# Fitting an antibody to a ribonuclease P protein

The starting design is an antibody Fv that has no reliably modelled position on its target, the protein component of ribonuclease P from a Chlorobiota bacterium. All structures and binding outcomes here come from computation, not from experiments.

The target: MVKLRPLKRRKEIQHLWEQGQRLTSAMMTVVVLYREGENKGDVGYVVSVPRRRVRQAVERNRLRRLMRAALCTAVKQMQSTEGDIPFRAVGLVWRGSEEKPVKRLRLWDILPQVRELLRRAWEGCL

The starting Fv: VH: QVQLVESGPGRVKPSQTLSLTCTVSGDSISSLKGIFNWIRQPAGKELEWIGRIRGDGNAYYNPSLKSRVTISVDRSKNEFSLTLNSVTAADTAVYFCGRFIYSDAKAYWGQGTLVTVSS VL: AIQMTQSPSTLSASVGDRVTITCRASQDIYDLIAWYQQKPGKAPKLLIYDASFRASGVPTRFSGSGSGTEFTLTISSLQPDDFASYYCQQQNPYYTFGRGTKVEIK

The two are predicted to dock like this:
Amino acid sequence: MVKLRPLKRRKEIQHLWEQGQRLTSAMMTVVVLYREGENKGDVGYVVSVPRRRVRQAVERNRLRRLMRAALCTAVKQMQSTEGDIPFRAVGLVWRGSEEKPVKRLRLWDILPQVRELLRRAWEGCL
Amino acid sequence: QVQLVESGPGRVKPSQTLSLTCTVSGDSISSLKGIFNWIRQPAGKELEWIGRIRGDGNAYYNPSLKSRVTISVDRSKNEFSLTLNSVTAADTAVYFCGRFIYSDAKAYWGQGTLVTVSS
Amino acid sequence: AIQMTQSPSTLSASVGDRVTITCRASQDIYDLIAWYQQKPGKAPKLLIYDASFRASGVPTRFSGSGSGTEFTLTISSLQPDDFASYYCQQQNPYYTFGRGTKVEIK
């Protein structure tokens, strides 16, 4: 089973943002780099909650934790249903929520959109 | 516009193999987009899923049919196919092929083809 | 194998009614469920995928909800074109259909 590895190097993160393919939903943008047909490896990830979108640091930190949990969950489920993961790296960028304030968001509020975005991104690899 | 058309024999004898082909037009299977499905429906009865295949060859089959069923993709002919071995009268149904494309948020279906299993 | 229990099997309703159809899965399927409409002699038409996402061109009166093991399809105000059979289908990872719900004119 492939594992998620946080991207920590600034150059790796910058490369993802600059070269990755983007797909957008109401609450989030996903950015992906595809594998070049190699064997499985860890999937690099990063989550971003812009300060202009969420002003309080406590709320940003909580939301990052939810986004990481949603991404981990979605990738595991995708492996069980879709097979080998085609991504080398995945970024999630928060856009907002019209229906709930950030402090009331739970995993089940964001997981469906993360999953749907990853399925669209996986289809785009084909 | 994407269109799917099922083709194959309308009648198959018991114990023989049922073979159907779904021809895709208006878009190429070589794009590998989407999930390709076979489903069936006996007259007056519920829908039954047979199996699905992705453009990369990844396939899942209904466990009740798995020992008898194969689905494959022929990119050069822009087709995907269904093979069902050792048929009985219980396999008499209208067979539909379908394609769901996530980026379109849309499913495309053939019109269906009746297959009768009889002597 | 995941079993899908769809209810009711038949539902009588009038134009303008709010209609709710339920599916229960024997195991957690997360949000991996689709809802289809089918009219006699026709191929099924996708309404909802991944529990709550409307397919392209589907009217907003159709909505899906639920996660885990219990799911609903709701038609907020039934229209004449909505008298049909409805099927849920789990997709984790086999695409098992429910037995269907026939929505009939009262």

Residues are numbered sequentially along each chain, not by an antibody scheme. Each trial modifies the incumbent, the best design so far.

## Around CDR-H3 and CDR-L2

What happens with VH Y102D and VL Y49E? Predicted affinity is lower. The changes swap tyrosines in CDR-H3 and the VL framework for acids. Neither design docks convincingly, so contacts cannot explain the difference, and the start remains the incumbent.

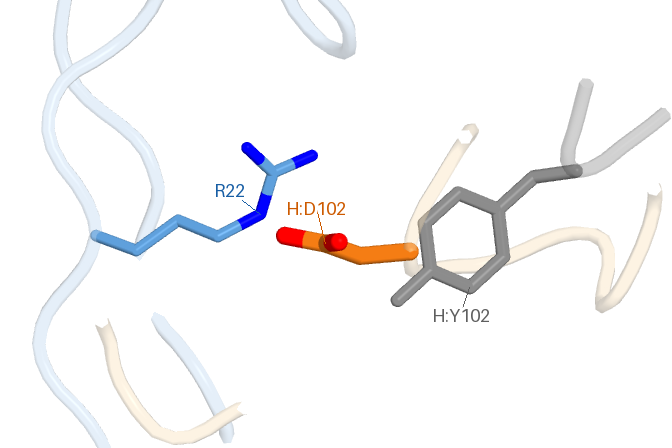
VH Y102D near target R22, with the old binder overlaid on the new pose, the old side chain gray, the new one orange and target residues blue. Dashes in these pictures mark polar contacts in a single prediction; the description keeps to bonds found in a majority of the models.

How does VL A51L/S52Y fare? It is predicted to bind far more tightly, and becomes the incumbent. The Fv now has a defined pose, with VL Y52 resting against target P112 and VL L51 grazing it. Proline offers a nonpolar ring, which plausibly suits these larger CDR-L2 side chains, though neither change can be credited alone.

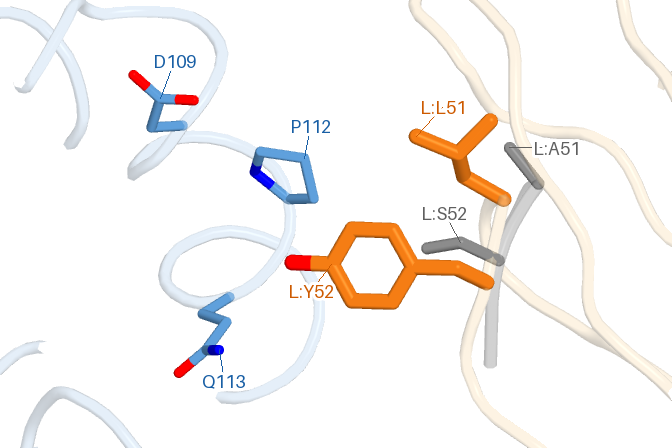
VL A51L/S52Y beside target D109, P112 and Q113.

What about VH I101T/Y102K in CDR-H3? Predicted affinity is much lower, and the pose becomes uncertain. In the incumbent, VH I101 only brushes target E123, while VH Y102 lies against target R119 and R120 and hydrogen-bonds to E123 through its backbone. An aromatic ring can stack with arginine, whereas lysine may be repelled.

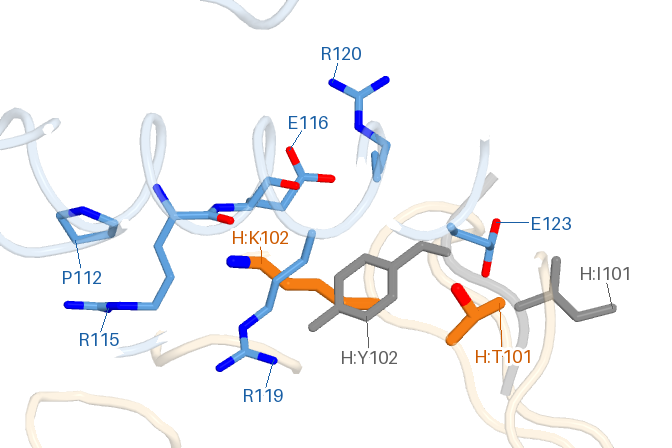
VH I101T/Y102K overlaid on the incumbent's pose, with target P112, R115, E116, R119, R120 and E123.

## VH loops and their VL partners

What follows from VH G34R/D56Y? This variant is predicted to bind far more weakly, with no dependable pose. VH G34 in CDR-H1 lightly touches target E123, and VH D56 in CDR-H2 leans on target L126. Arginine near a glutamate and tyrosine near a leucine sound attractive, but there may be no room for the added bulk.

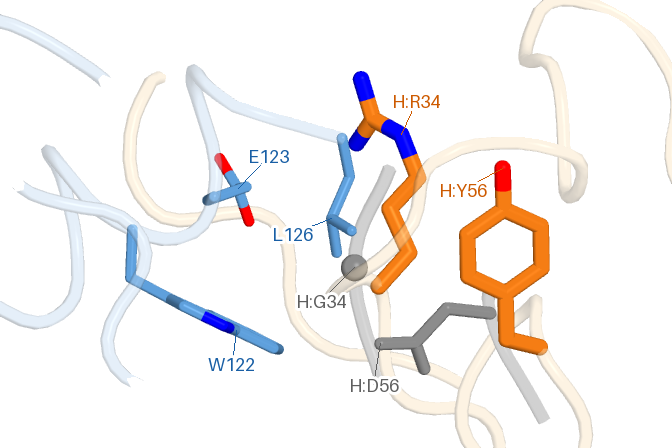
VH G34R/D56Y overlaid on the incumbent's pose, with target W122, E123 and L126.

How does the Fv respond to VH Y102V and VL Y52N? Predicted affinity falls sharply, and the model cannot settle on a placement. Two rings go at once, one from target R119 and R120 and one from target P112. Short valine and polar asparagine probably cannot cover the same surfaces.

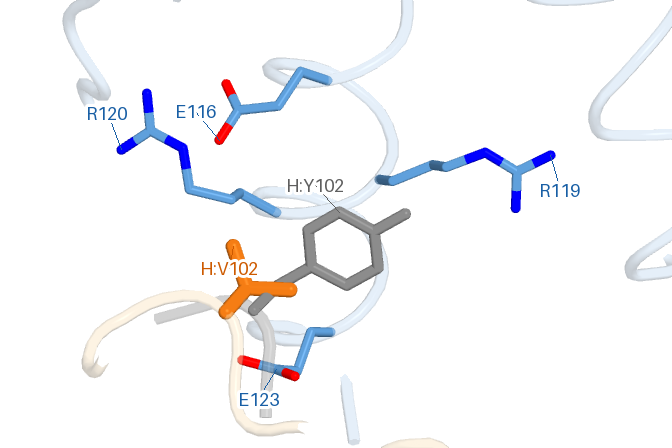
VH Y102V overlaid on the incumbent's pose, with target E116, R119, R120 and E123.

And VH G34V with VL F53H? Much weaker binding is predicted, without a clear pose. VL F53 in CDR-L2 spans target P112, Q113 and E116, and histidine is smaller and more polar. Valine, meanwhile, puts a branched side chain where glycine just meets target E123. Either could be responsible.

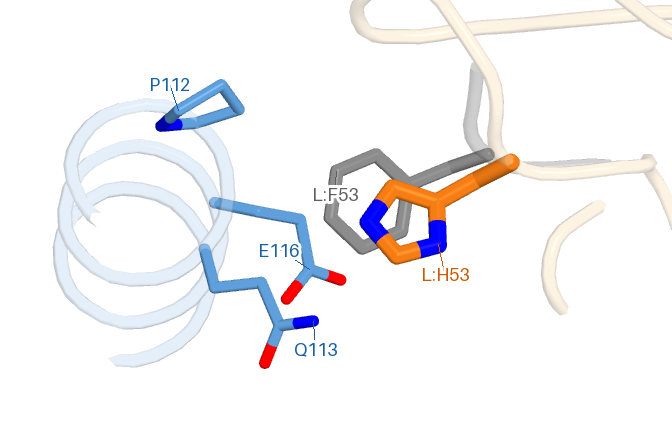
VL F53H overlaid on the incumbent's pose, with target P112, Q113 and E116.

Where do VH Y102R and VL D50E lead? They give far lower predicted affinity and an unresolved pose. The new arginine replaces a ring lying against target R119 and R120, which may set like charges together. VL D50 in CDR-L2 only skims target E116 and R119, and glutamate keeps its charge but extends its reach.

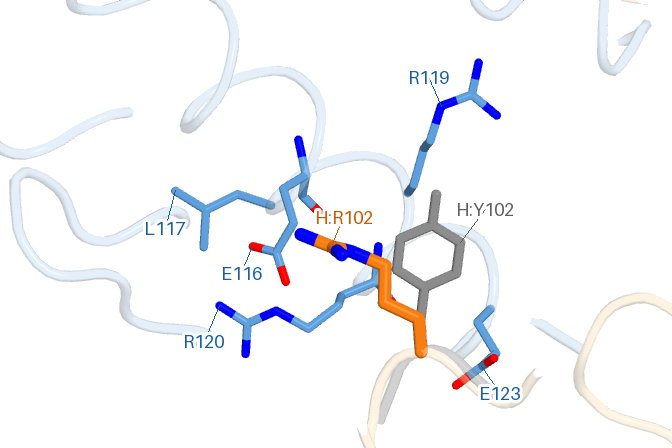
VH Y102R overlaid on the incumbent's pose, with target E116, L117, R119, R120 and E123.

What do VH Y60W and VL F53T do? The design is predicted to bind much more weakly and no longer docks reliably. VH Y60 in CDR-H2 sits against target T81 and hydrogen-bonds to the backbone of S80 and T81. Tryptophan lacks its hydroxyl, and threonine is probably too small to cover target P112, Q113 and E116 as VL F53 does.

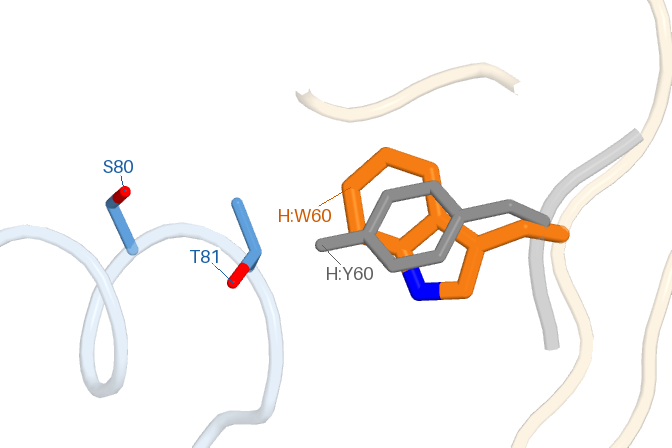
VH Y60W overlaid on the incumbent's pose, with target S80 and T81.

What is the effect of VH R54Y/Y102L? Predicted affinity drops steeply, leaving no trustworthy pose. VH R54 in CDR-H2 forms a salt bridge with target E82, hydrogen-bonds to its backbone, and lies along E82, W122 and L126. Tyrosine cannot supply that charge. Leucine keeps position 102 hydrophobic but offers target R119 and R120 no flat ring.

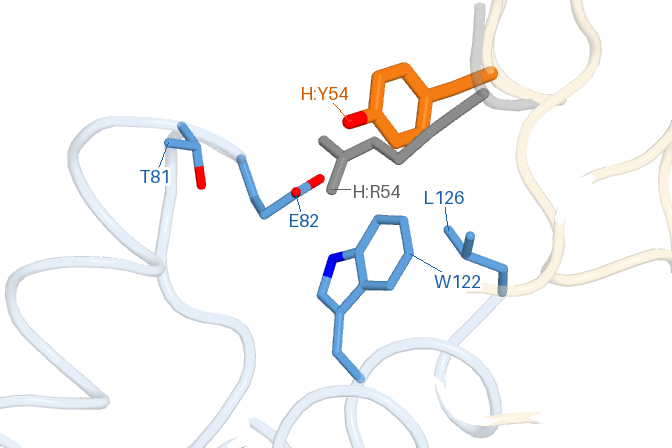
VH R54Y overlaid on the incumbent's pose, with target T81, E82, W122 and L126.

## The VL loops and nearby VH positions

How do VH Y60N and VL D31W compare with the incumbent? Predicted affinity is far lower, and the placement is unclear. Asparagine can form hydrogen bonds, but may be too short to reach the backbone of target S80 and T81. In CDR-L1, VL D31 makes only glancing contact with target R115, and tryptophan might crowd that spot.

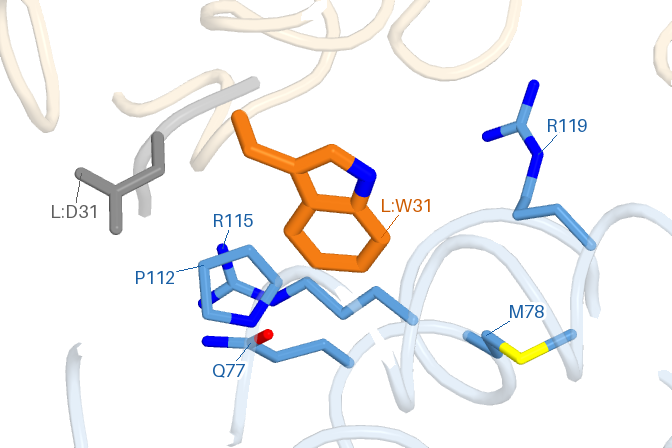
VL D31W with target Q77, M78, P112, R115 and R119.

What comes of VL F53L/P93K? The pair is predicted to bind far more weakly, with no secure pose. Leucine removes the aromatic face from target P112, Q113 and E116. Lysine replaces a rigid CDR-L3 proline that nestles against target T81. This trial cannot separate the two effects.

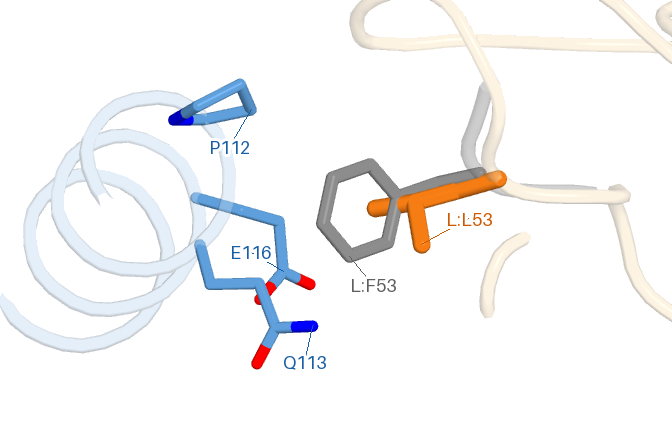
VL F53L overlaid on the incumbent's pose, with target P112, Q113 and E116.

What if VH A107D joins VL Y52S? Predicted affinity is again much lower, and the pose is in doubt. Restoring the original serine takes the ring away from target P112, a plausible cause. However, VH A107 in CDR-H3 has no persistent target contact, and a charge there could act indirectly by disturbing the loop.

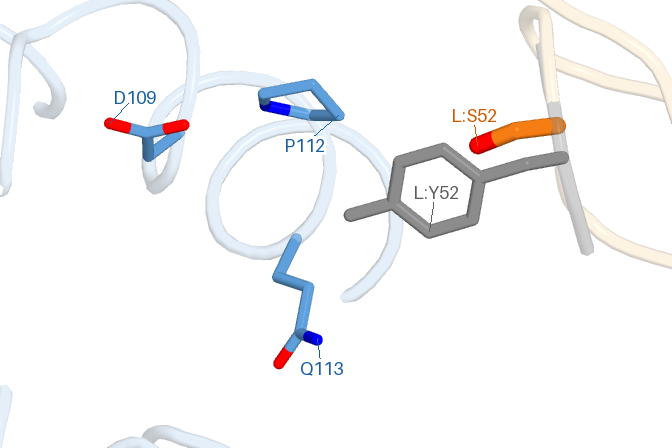
VL Y52S with target D109, P112 and Q113.

How about VH K106R with VL P93K? This design is predicted to bind more tightly, so both changes pass into the new incumbent. VH 106 in CDR-H3 has no lasting target contact before or after. VL K93 merely brushes target S80 and T81, where proline sat against T81, while VL L51 now presses on target P112. These shifts do not clearly explain the gain. They do show that K93 can be accommodated, casting suspicion on F53L in the earlier pairing.

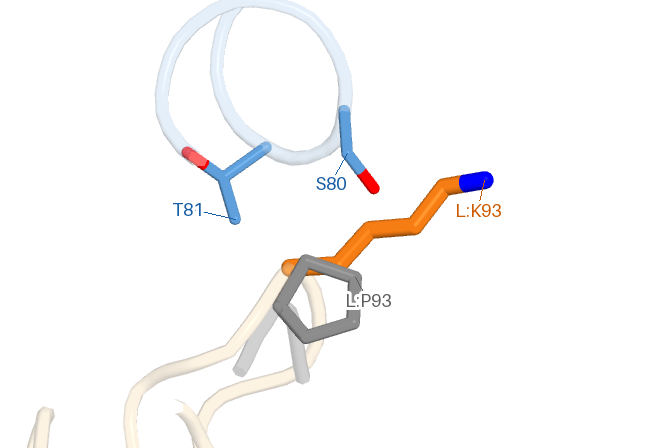
VL P93K with target S80 and T81.

What happens under VH Y102Q and VL Y30T? Predicted affinity plunges, and no clear pose remains. Glutamine removes the ring from target R119 and R120. VL Y30 in CDR-L1 rests on target Q77 and T81, with a backbone hydrogen bond to R115. Threonine could in principle keep that bond, but offers much less surface.

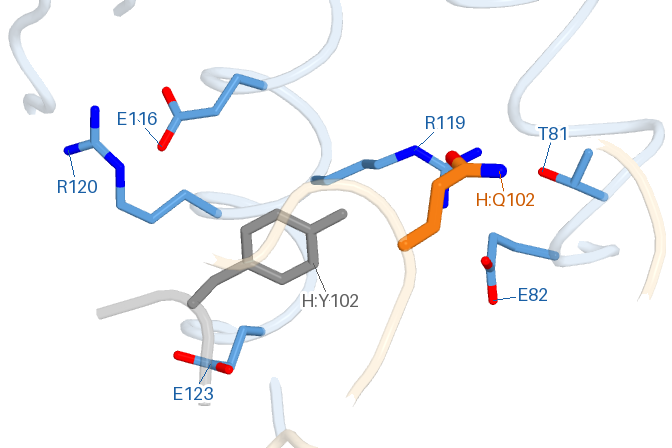
VH Y102Q overlaid on the incumbent's pose, with target T81, E82, E116, R119, R120 and E123.

What do VH S28P and VL D31G bring? Predicted affinity is higher, and both are kept. VH 28 in CDR-H1 has no stable target contact either way, and VL G31 grazes target R115 as the aspartate did. Elsewhere, VH G34 gains a backbone hydrogen bond to target E123, VH R54 picks up packing against target E82, and VL L32 settles against target Q77. VH R52 loses its salt bridge to target E82. Since proline restricts a backbone and glycine frees it, the benefit may come from small adjustments in the loops.

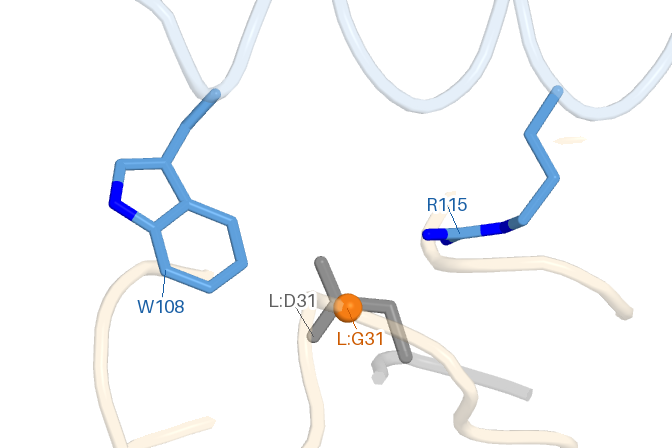
VL D31G with target W108 and R115.

## The whole interface

The best design carries VH S28P/K106R and VL D31G/A51L/S52Y/P93K. It has a confidently modelled interface and is predicted to bind far more tightly than the start.

Its sequence: VH: QVQLVESGPGRVKPSQTLSLTCTVSGDPISSLKGIFNWIRQPAGKELEWIGRIRGDGNAYYNPSLKSRVTISVDRSKNEFSLTLNSVTAADTAVYFCGRFIYSDARAYWGQGTLVTVSS VL: AIQMTQSPSTLSASVGDRVTITCRASQDIYGLIAWYQQKPGKAPKLLIYDLYFRASGVPTRFSGSGSGTEFTLTISSLQPDDFASYYCQQQNKYYTFGRGTKVEIK

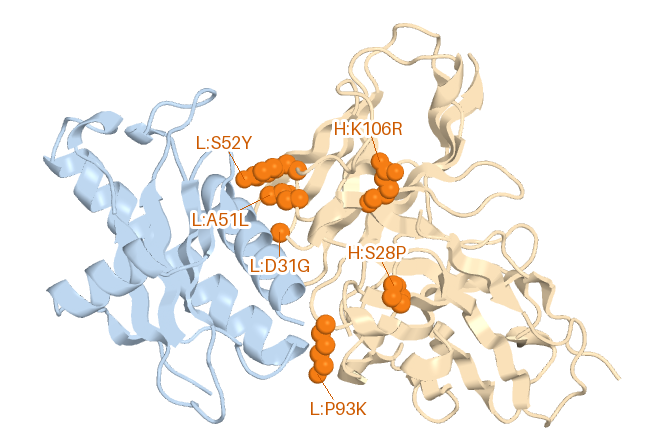
The final complex, with the target pale blue, the binder pale orange and side chains that differ from the start as orange spheres.

Every trial changed two residues, so preferences at single positions are inferences. The predictions favor nonpolar and aromatic cover over target P112, supplied by VL L51, Y52 and F53, with Y52 also hydrogen-bonding to target Q113 and the D109 backbone. Further along that helix, they favor the ring of VH Y102 against target R119 and R120. Polar partners complete this face: VL Y49 meets target E116, VL D50 pairs with target R119, and VH G34, Y102 and S103 hydrogen-bond to target E123.

Around target S80 to E82, the models favor VH Y60 and R52 reaching the backbone and the positive charge of VH R54 meeting E82. VL Y30 and L32 cover the patch formed by target T73, Q77 and R115.

The predictions argue against replacing the aromatics at VH 60 and 102 or VL 30, 52 and 53, against removing VH R54, and against adding bulk at VH 34 or VL 31. They favor keeping those rings and charges in place and tuning the loop positions around them.